User: A cysteine sits in a loop at this site, just ahead of a run of glycines and glutamates. The target is a DUF7848 domain-containing protein from Streptomyces, possibly just one domain of it, and the binder is an antibody Fv.

Target: MPLPEPPRPPGWAFVEDASDSPAVHETECTTCGEGPEPTVSQDVAVRQLWCAEHAARTGHTGFLALRVGLLRAVAVDGVPH

Starting design: VH: QVQLTESGPGLVAPSQSLSITCTVSGFPLADYRFHWVRQPPGKGLEWLVVIRIEGKTSYNSALKSRLSISKDNSKSQVFLKMNSLQTDDTAMYYCARGKILQYWGQGTTLTVSS VL: DIELTQSPATLSVTPGDSVSLSCRASQSVELRLHWYQQKSHESPRLLIKYAFILHSGIPSRFSGSGSGTDFTLSINSVETEDFGMYFCQQNSETPLTFGGGTKLEIK

Backbone model:
């Protein structure tokens, strides 16, 4: 399940803003620091497959998943605050 | 306990070759990537080479013609060879483990002097 | 190859001061910029990974910021144990590269 949506402030919504750069993804084993190559696909399924294969090989089951993106606030109902 | 230990010749004459060994313990070498990094006395860090889990390597562009890296998973050892040594190859040589260089050995000093 | 330029080369401060160290990349490394500390006669120690993520066990007075080409390591209220060399390092592409370092020394 994705994280629950935060409460929305009155008159505003938040959208991802990829206009200057796409979101950055990194994955890292919390036990040993290994991870997929940065030039490999940024596809979530590819990252998850890497994690599953690493866990099978090493027994390490904890992973840091980094996703960094920009948000932009947009006015709802034409009344920004 | 994760441990990386470098060993090498200490003193080498110019034009000779360097061979240094990183011996690891506390983890299976086959599951990780390894780097060599050097540091001339009083100067900064210079990355030399990586050997990946599957054996694929990438080298410092300026030194590629003189470097080779290999490993022996059964001996838990990573090897660095550098040919045609000169006095400016005098440095501390470190091995390091990980995608980010998170674990470092204590280093081994190489002096290139006639 | 990606060149990392650190400034200043030396930073002299009194314990308790807050400081910032700069690292500039010759091309974008996105967030794949990491910071290390090296004290005399020691191996480098990872401080900050991915520009802003504090490595486990590193005191919270250390922080990092930036993306793309311009990065900053900040130390809020320098302590005597913080003096030494600081290096930035990128792993966006091979060859991996380090900056030339900033020496943090007591005034």
């Amino acid at each position: 399940m994705p994280l629950p949506e935060p409460p929305r402030p009155p008159g505003w919504a938040f959208v991802e803003d990829a206009s200057d750069s796409p979101a950055v993804h990194e994955t890292e084993c919390t036990t040993c620091g290994e991870g997929p190559e940065p030039t490999v696909s940024q596809d979530v399924a590819v990252r998850q497959l890497w994690c599953a294969e690493h866990a099978a090989r090493t027994g390490h089951t904890g992973f840091l998943a980094l996703r960094v993106g920009l948000l932009r606030a947009v006015a709802v109902d034409g009344v920004p605050h | 306990q994760v441990q990386l230990t470098e060993s090498g010749p200490g003193l080498v004459a110019p034009s000779q070759s360097l061979s240094i060994t990183c011996t690891v313990s506390g983890f299976p070498l086959a599951d990780y990537r390894f780097h060599w990094v050097r540091q001339p006395p009083g100067k900064g860090l210079e990355w030399l080479v990586v050997i990946r889990i599957e054996g694929k390597t990438s080298y410092n562009s300026a030194l590629k013609s003189r470097l080779s890296i290999s490993k022996d998973n059964s001996k838990s050892q990573v090897f660095l060879k550098m040919n045609s040594l000169q006095t400016d190859d005098t440095a501390m040589y470190y091995c390091a483990r990980g995608k980010i260089l998170q674990y470092w050995g204590q280093g081994t000093t190489l002096t290139v002097s006639s | 190859d990606i060149e990392l330029t650190q400034s200043p080369a030396t930073l002299s401060v009194t314990p308790g001061d807050s400081v910032s160290l700069s690292c500039r990349a010759s091309q974008s490394v996105e967030l794949r910029l990491h910071w290390y500390q090296q004290k005399s006669h020691e191996s480098p120690r990872l401080l900050i990974k991915y520009a802003f993520i504090l490595h486990s066990g590193i005191p919270s007075r250390f922080s990092g910021s930036g993306s793309g080409t311009d990065f900053t390591l900040s130390i809020n209220s320098v302590e005597t144990e913080d003096f030494g060399m600081y290096f930035c390092q990128q792993n966006s592409e091979t060859p991996l590269t380090f900056g030339g370092g900033t020496k943090l020394e007591i005034k």

How should I read the results?

Expert: Every statement about binding rests on predicted structures, with nothing measured. Numbering runs sequentially along each chain, without an antibody scheme. Each variant is compared with the working design, the best so far.

User: What about swapping heavy-chain tyrosine 103 to phenylalanine in CDR-H3, along with light-chain phenylalanine 52 to leucine in CDR-L2?

Expert: The starting design has no reliable placement on the target, so neither residue has known contacts. The pair is predicted to impair binding and is dropped. The variant's placement is also uncertain, and neither swap can be singled out.

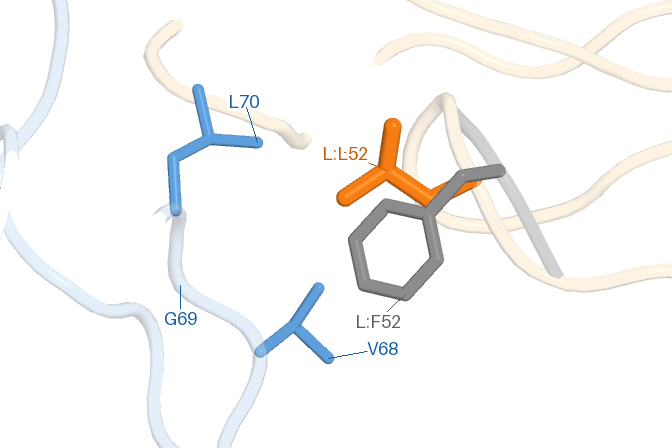
Light-chain phenylalanine 52 to leucine near target Val68, Gly69 and Leu70, with the old binder overlaid on the new pose, the old side chain gray, the new one orange and target residues blue. Dashes in these pictures mark polar contacts in a single prediction; some don't hold up in repeat predictions, and the text doesn't count them.

User: And light-chain lysine 49 to isoleucine, in the framework?

Expert: The lysine likewise has no assignable partners. Predicted affinity falls, so it stays. The swap removes a positive charge, but without a dependable pose, contacts cannot explain the result.

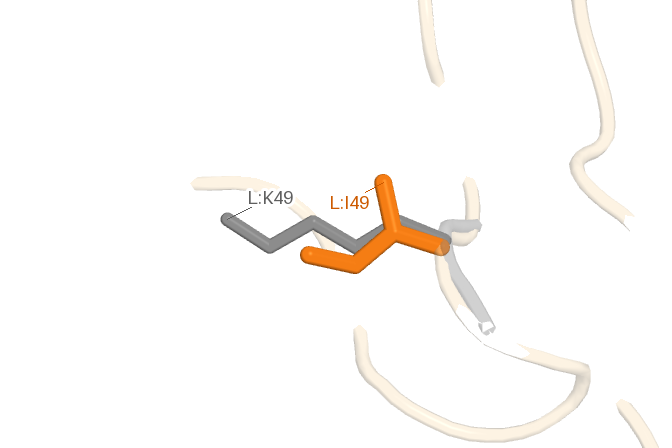
Light-chain lysine 49 to isoleucine, with the old binder overlaid on the new pose and no target residue close enough to draw.

User: What does heavy-chain tyrosine 32 to valine do in CDR-H1?

Expert: The tyrosine's contacts are unknown too. The modelled interface improves, and this variant becomes the working design. There is now a credible pose, with valine against target Cys32 and Glu34. A smaller side chain may let that target loop come closer.

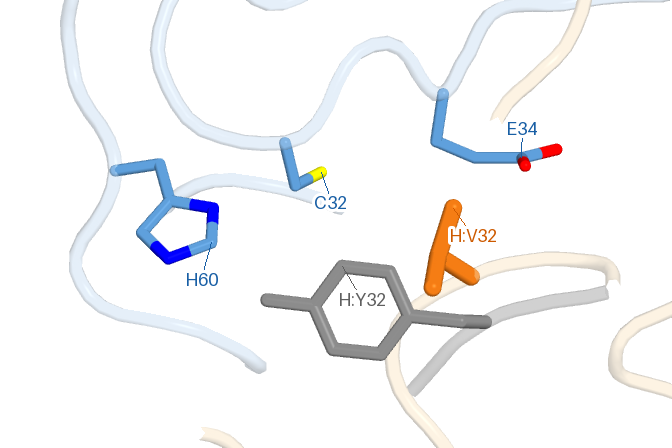
Heavy-chain tyrosine 32 to valine, with target Cys32, Glu34 and His60.

User: How about light-chain tyrosine 50 to phenylalanine?

Expert: This CDR-L2 tyrosine lies against target Glu26, Leu64 and Leu66 and hydrogen-bonds to Glu28. Predicted affinity is essentially unchanged, and tyrosine stays. Phenylalanine keeps the packing but loses that bond, while heavy-chain Lys99 loses one to the backbone of target Thr27. The ring seems to matter more than its hydroxyl.

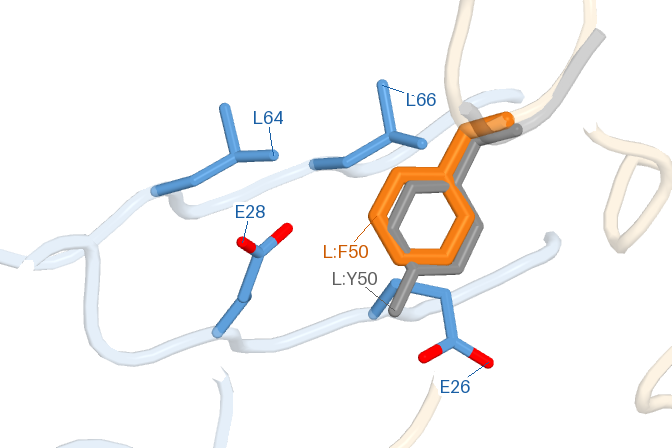
Light-chain tyrosine 50 to phenylalanine, with target Glu26, Glu28, Leu64 and Leu66.

User: What happens with light-chain arginine 32 to lysine, in CDR-L1?

Expert: The arginine rests against target Glu26 and Pro38 and forms a salt bridge with Glu26. The swap is predicted to destabilize the complex and is discarded. Lysine preserves the salt bridge but loses the packing, and heavy-chain Lys99 loses its hydrogen bond to the backbone of target Pro36. Charge alone apparently cannot replace arginine's broad, flat end.

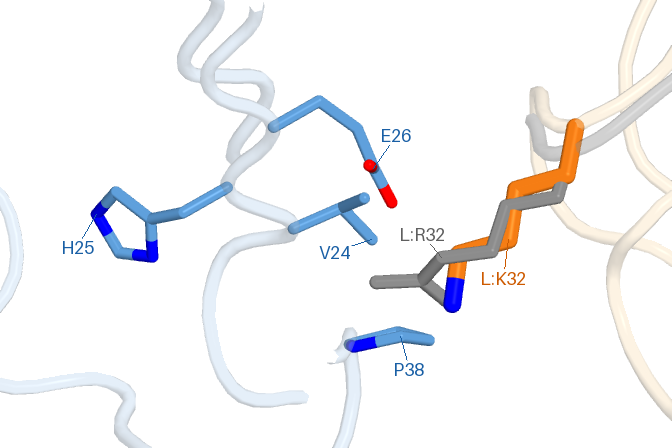
Light-chain arginine 32 to lysine, with target Val24, His25, Glu26 and Pro38.

User: And light-chain arginine 32 to tyrosine?

Expert: Starting from the same contacts with target Glu26 and Pro38, predicted affinity rises, and tyrosine is carried forward. It covers target Val24, Glu26 and Pro38 and hydrogen-bonds to Glu26 and Gln42. A broad ring with a polar tip probably more than repays the lost salt bridge.

Other contacts shift too. Heavy-chain Ile53 reaches target Arg57, light-chain Phe52 reaches target Leu70, and light-chain Glu30 moves from target Val24 to Pro22. Heavy-chain Val32 loses target Glu34, and heavy-chain Lys99 loses its bond to target Thr27.

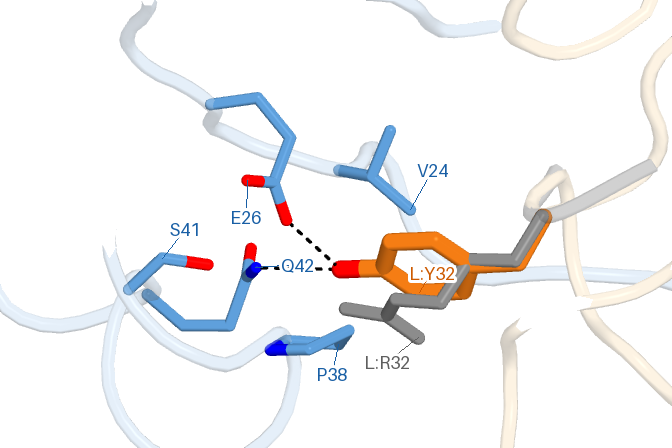
Light-chain arginine 32 to tyrosine, with target Val24, Glu26, Pro38, Ser41 and Gln42 and the old binder overlaid on the new pose.

User: What comes of heavy-chain glycine 98 to alanine, in CDR-H3?

Expert: The glycine only grazes target Glu34. Alanine is predicted to stabilize the complex and joins the working design. It sits against target Gly33, while heavy-chain Val32 and Lys99 regain the contacts they just lost. The methyl group may fill a small gap or steady the antibody loop.

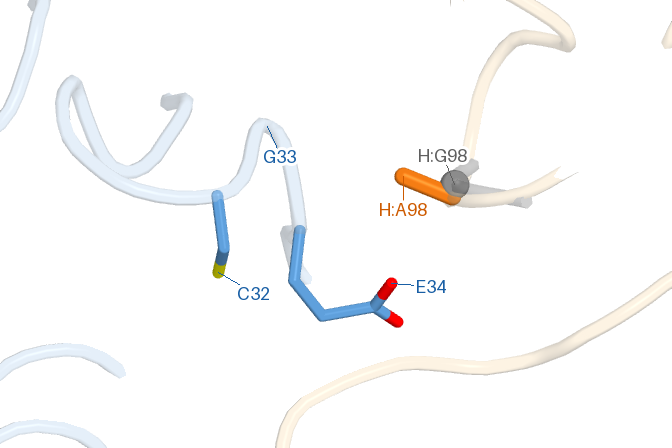
Heavy-chain glycine 98 to alanine, with target Cys32, Gly33 and Glu34.

User: Suppose light-chain leucine 31 to phenylalanine comes together with light-chain phenylalanine 52 to leucine?

Expert: Leu31, in CDR-L1, touches target Val24 and Val68, and Phe52 touches target Leu70. The pair is predicted to improve binding, and both swaps are kept. The new phenylalanine spans target Ser21, Val24, Val68, Gly69 and Leu70, and the new leucine meets Val68 and Leu70. Light-chain Tyr50 also gains target Val68, and light-chain Glu30 returns from target Pro22 to Val24.

Fuller coverage of this hydrophobic patch is the likely reason. Neither swap can take sole credit, since the earlier appearance of light-chain Leu52 also involves a second swap.

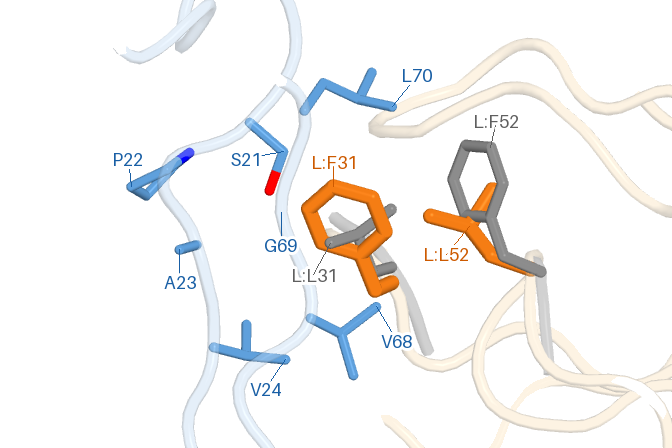
Light-chain leucine 31 to phenylalanine and phenylalanine 52 to leucine, with target residues including Ser21, Val24, Val68, Gly69 and Leu70.

User: How does light-chain tyrosine 32 to asparagine fare?

Expert: The tyrosine covers target Val24, Glu26 and Pro38 and bonds to Glu26 and Gln42. The modelled interface deteriorates, so tyrosine remains. Asparagine retains only Pro38, although heavy-chain Arg97 picks up target Cys32. Asparagine is polar but probably too short to reach the same partners.

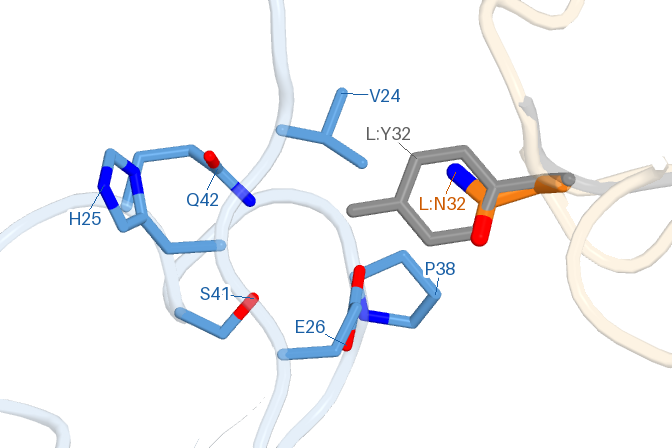
Light-chain tyrosine 32 to asparagine, with target residues including Val24, Glu26, Pro38 and Gln42.

User: What about light-chain phenylalanine 31 to arginine?

Expert: The ring lies across target Ser21, Val24 and the stretch from Val68 to Leu70. Predicted affinity falls sharply, and phenylalanine is retained. Arginine keeps most of those neighbours, loses Leu70, and hydrogen-bonds to the backbone of target Ser21, Pro22 and Val68. Those bonds probably cannot offset the cost of pulling a charge out of water onto a largely nonpolar patch.

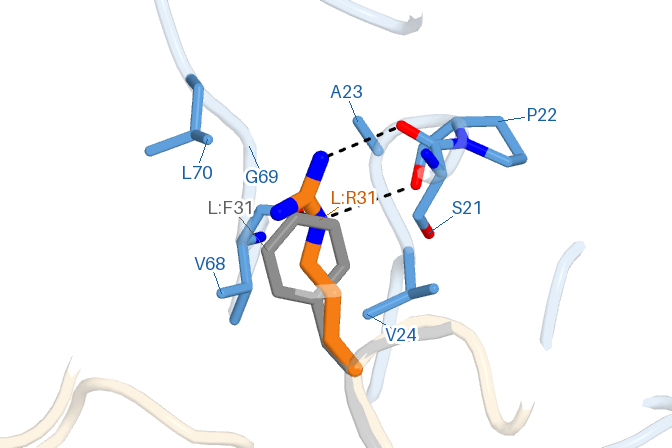
Light-chain phenylalanine 31 to arginine, with target residues including Ser21, Pro22, Val24, Val68 and Leu70.

User: And next door, light-chain glutamate 30 to serine?

Expert: The glutamate leans on target Val24. Predicted affinity holds roughly steady, and the working design stays as it is. Serine just brushes target Ser21 and Val24, which suggests the glutamate's contact contributes little.

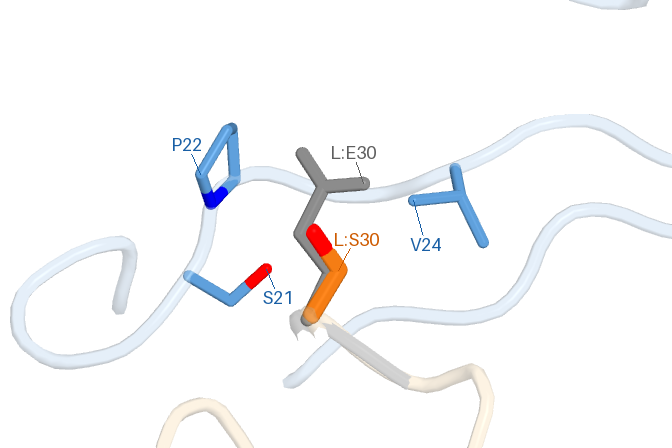
Light-chain glutamate 30 to serine, with target Ser21, Pro22 and Val24.

User: What does light-chain tyrosine 32 to serine do?

Expert: The tyrosine still has its packing with target Val24, Glu26 and Pro38 and its bonds to Glu26 and Gln42. Serine is predicted to impair binding and is set aside. It scarcely reaches Glu26 and Pro38, and light-chain Tyr50 loses target Val68. A hydroxyl seems of little use here without the ring that positions it.

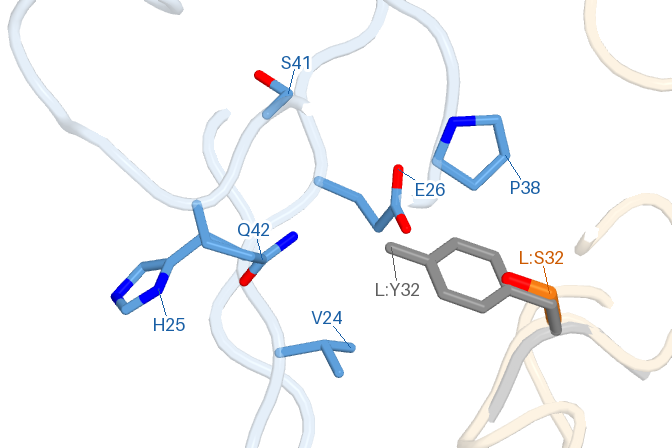
Light-chain tyrosine 32 to serine, with target residues including Val24, Glu26, Pro38 and Gln42.

User: How about heavy-chain isoleucine 53 to valine, in CDR-H2?

Expert: The isoleucine contacts target Glu34 and Arg57. The modelled interface is about as good either way, and isoleucine stays. Valine keeps only Arg57, so the extra carbon's reach to Glu34 appears dispensable.

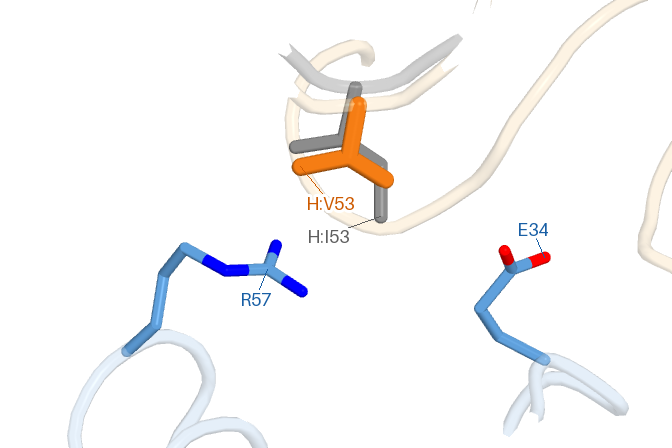
Heavy-chain isoleucine 53 to valine, with target Glu34 and Arg57.

User: And light-chain histidine 55 to glutamine?

Expert: This CDR-L2 histidine makes no consistent contact with the target. The swap is predicted to leave binding much the same and is not adopted. Glutamine finds no lasting partner either, presumably because the position lies outside the interface.

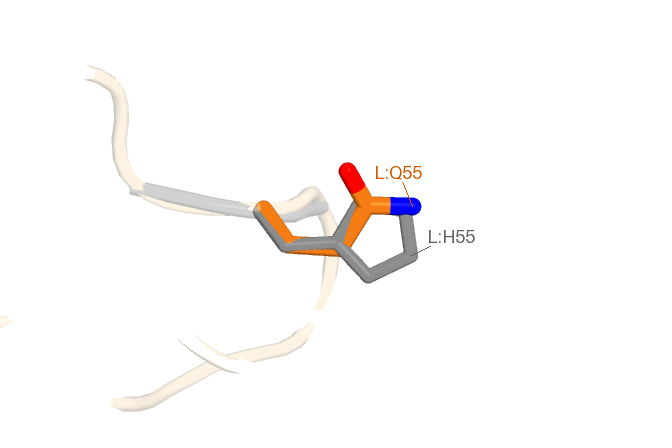
Light-chain histidine 55 to glutamine, with no target residue close enough to draw.

User: What happens with heavy-chain valine 32 to alanine plus heavy-chain alanine 98 to serine?

Expert: The valine touches target Cys32 and Glu34, and the alanine touches target Gly33. Predicted affinity hardly moves, so neither swap is kept. The new alanine retains only Glu34, while serine keeps Gly33 and hydrogen-bonds to the Cys32 backbone. Heavy-chain Phe27 also meets target Cys32 and heavy-chain Arg97 bonds to its backbone, but heavy-chain Asp31 loses its bond to target His60. Gains and losses may cancel, though the two swaps cannot be separated.

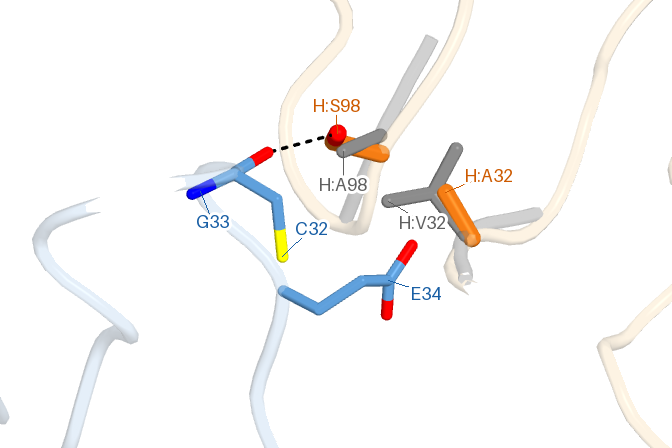
Heavy-chain valine 32 to alanine and alanine 98 to serine, with target Cys32, Gly33 and Glu34.

User: What about heavy-chain glutamine 102 to leucine, in CDR-H3?

Expert: The glutamine has only marginal contact with target Glu28 and Gly33. The predicted stability of the complex is about the same, and glutamine stays. Leucine makes no sustained contact, suggesting this position adds little.

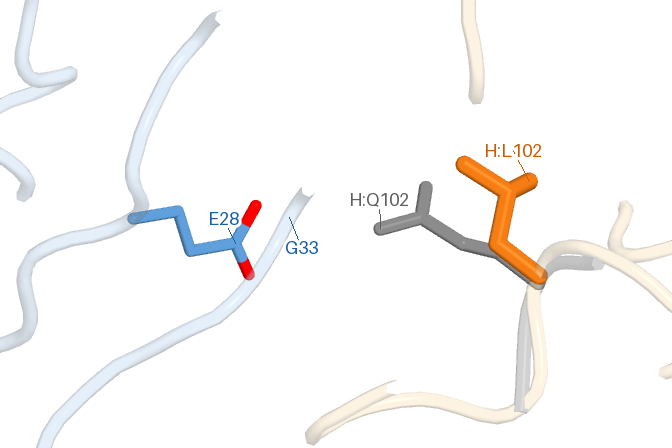
Heavy-chain glutamine 102 to leucine, with target Glu28 and Gly33.

User: Which design comes out best overall?

Expert: It is the working design with heavy-chain Val32 and Ala98 and light-chain Phe31, Tyr32 and Leu52. It is predicted to bind far better than the start, and its interface is modelled with confidence.

Final design: VH: QVQLTESGPGLVAPSQSLSITCTVSGFPLADVRFHWVRQPPGKGLEWLVVIRIEGKTSYNSALKSRLSISKDNSKSQVFLKMNSLQTDDTAMYYCARAKILQYWGQGTTLTVSS VL: DIELTQSPATLSVTPGDSVSLSCRASQSVEFYLHWYQQKSHESPRLLIKYALILHSGIPSRFSGSGSGTDFTLSINSVETEDFGMYFCQQNSETPLTFGGGTKLEIK

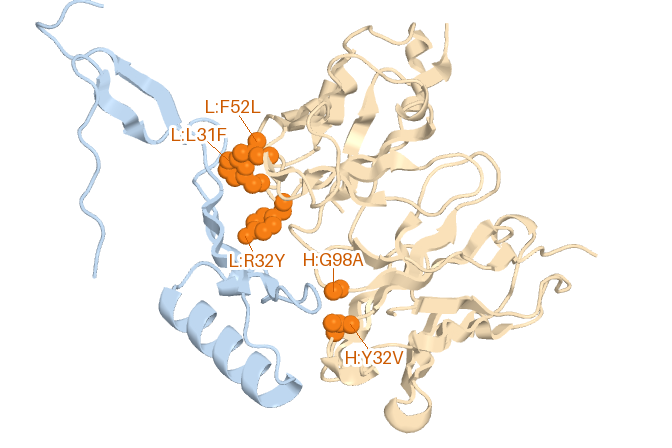
The whole final complex, with the target pale blue, the binder pale orange and side chains that differ from the start as orange spheres.

User: So what does this target want from a binder?

Expert: The predictions favor nonpolar cover for target Val24, Leu66, Val68 and Leu70, supplied by light-chain Phe31, Tyr50, Leu52 and Ile53. At light-chain position 32, they favor a large ring with a polar tip that reaches target Glu26, Pro38 and Gln42. Against the target loop from Cys32 to Glu34, they favor compact side chains such as heavy-chain Val32 and Ala98.

The target's glutamates meet positive charges in the final model. Heavy-chain Arg33 pairs with target Glu34 and Glu37, heavy-chain Arg52 with Glu37, heavy-chain Lys99 with Glu26, and light-chain Lys49 with Glu28. Of these, only Lys49 is varied, and only before a reliable pose exists.

Light-chain positions 30 and 55 and heavy-chain positions 53 and 102 tolerate the swaps tried. The predictions argue against a bulky tyrosine at heavy-chain position 32, lysine or short polar residues at light-chain position 32, and above all arginine at light-chain position 31, on the hydrophobic patch.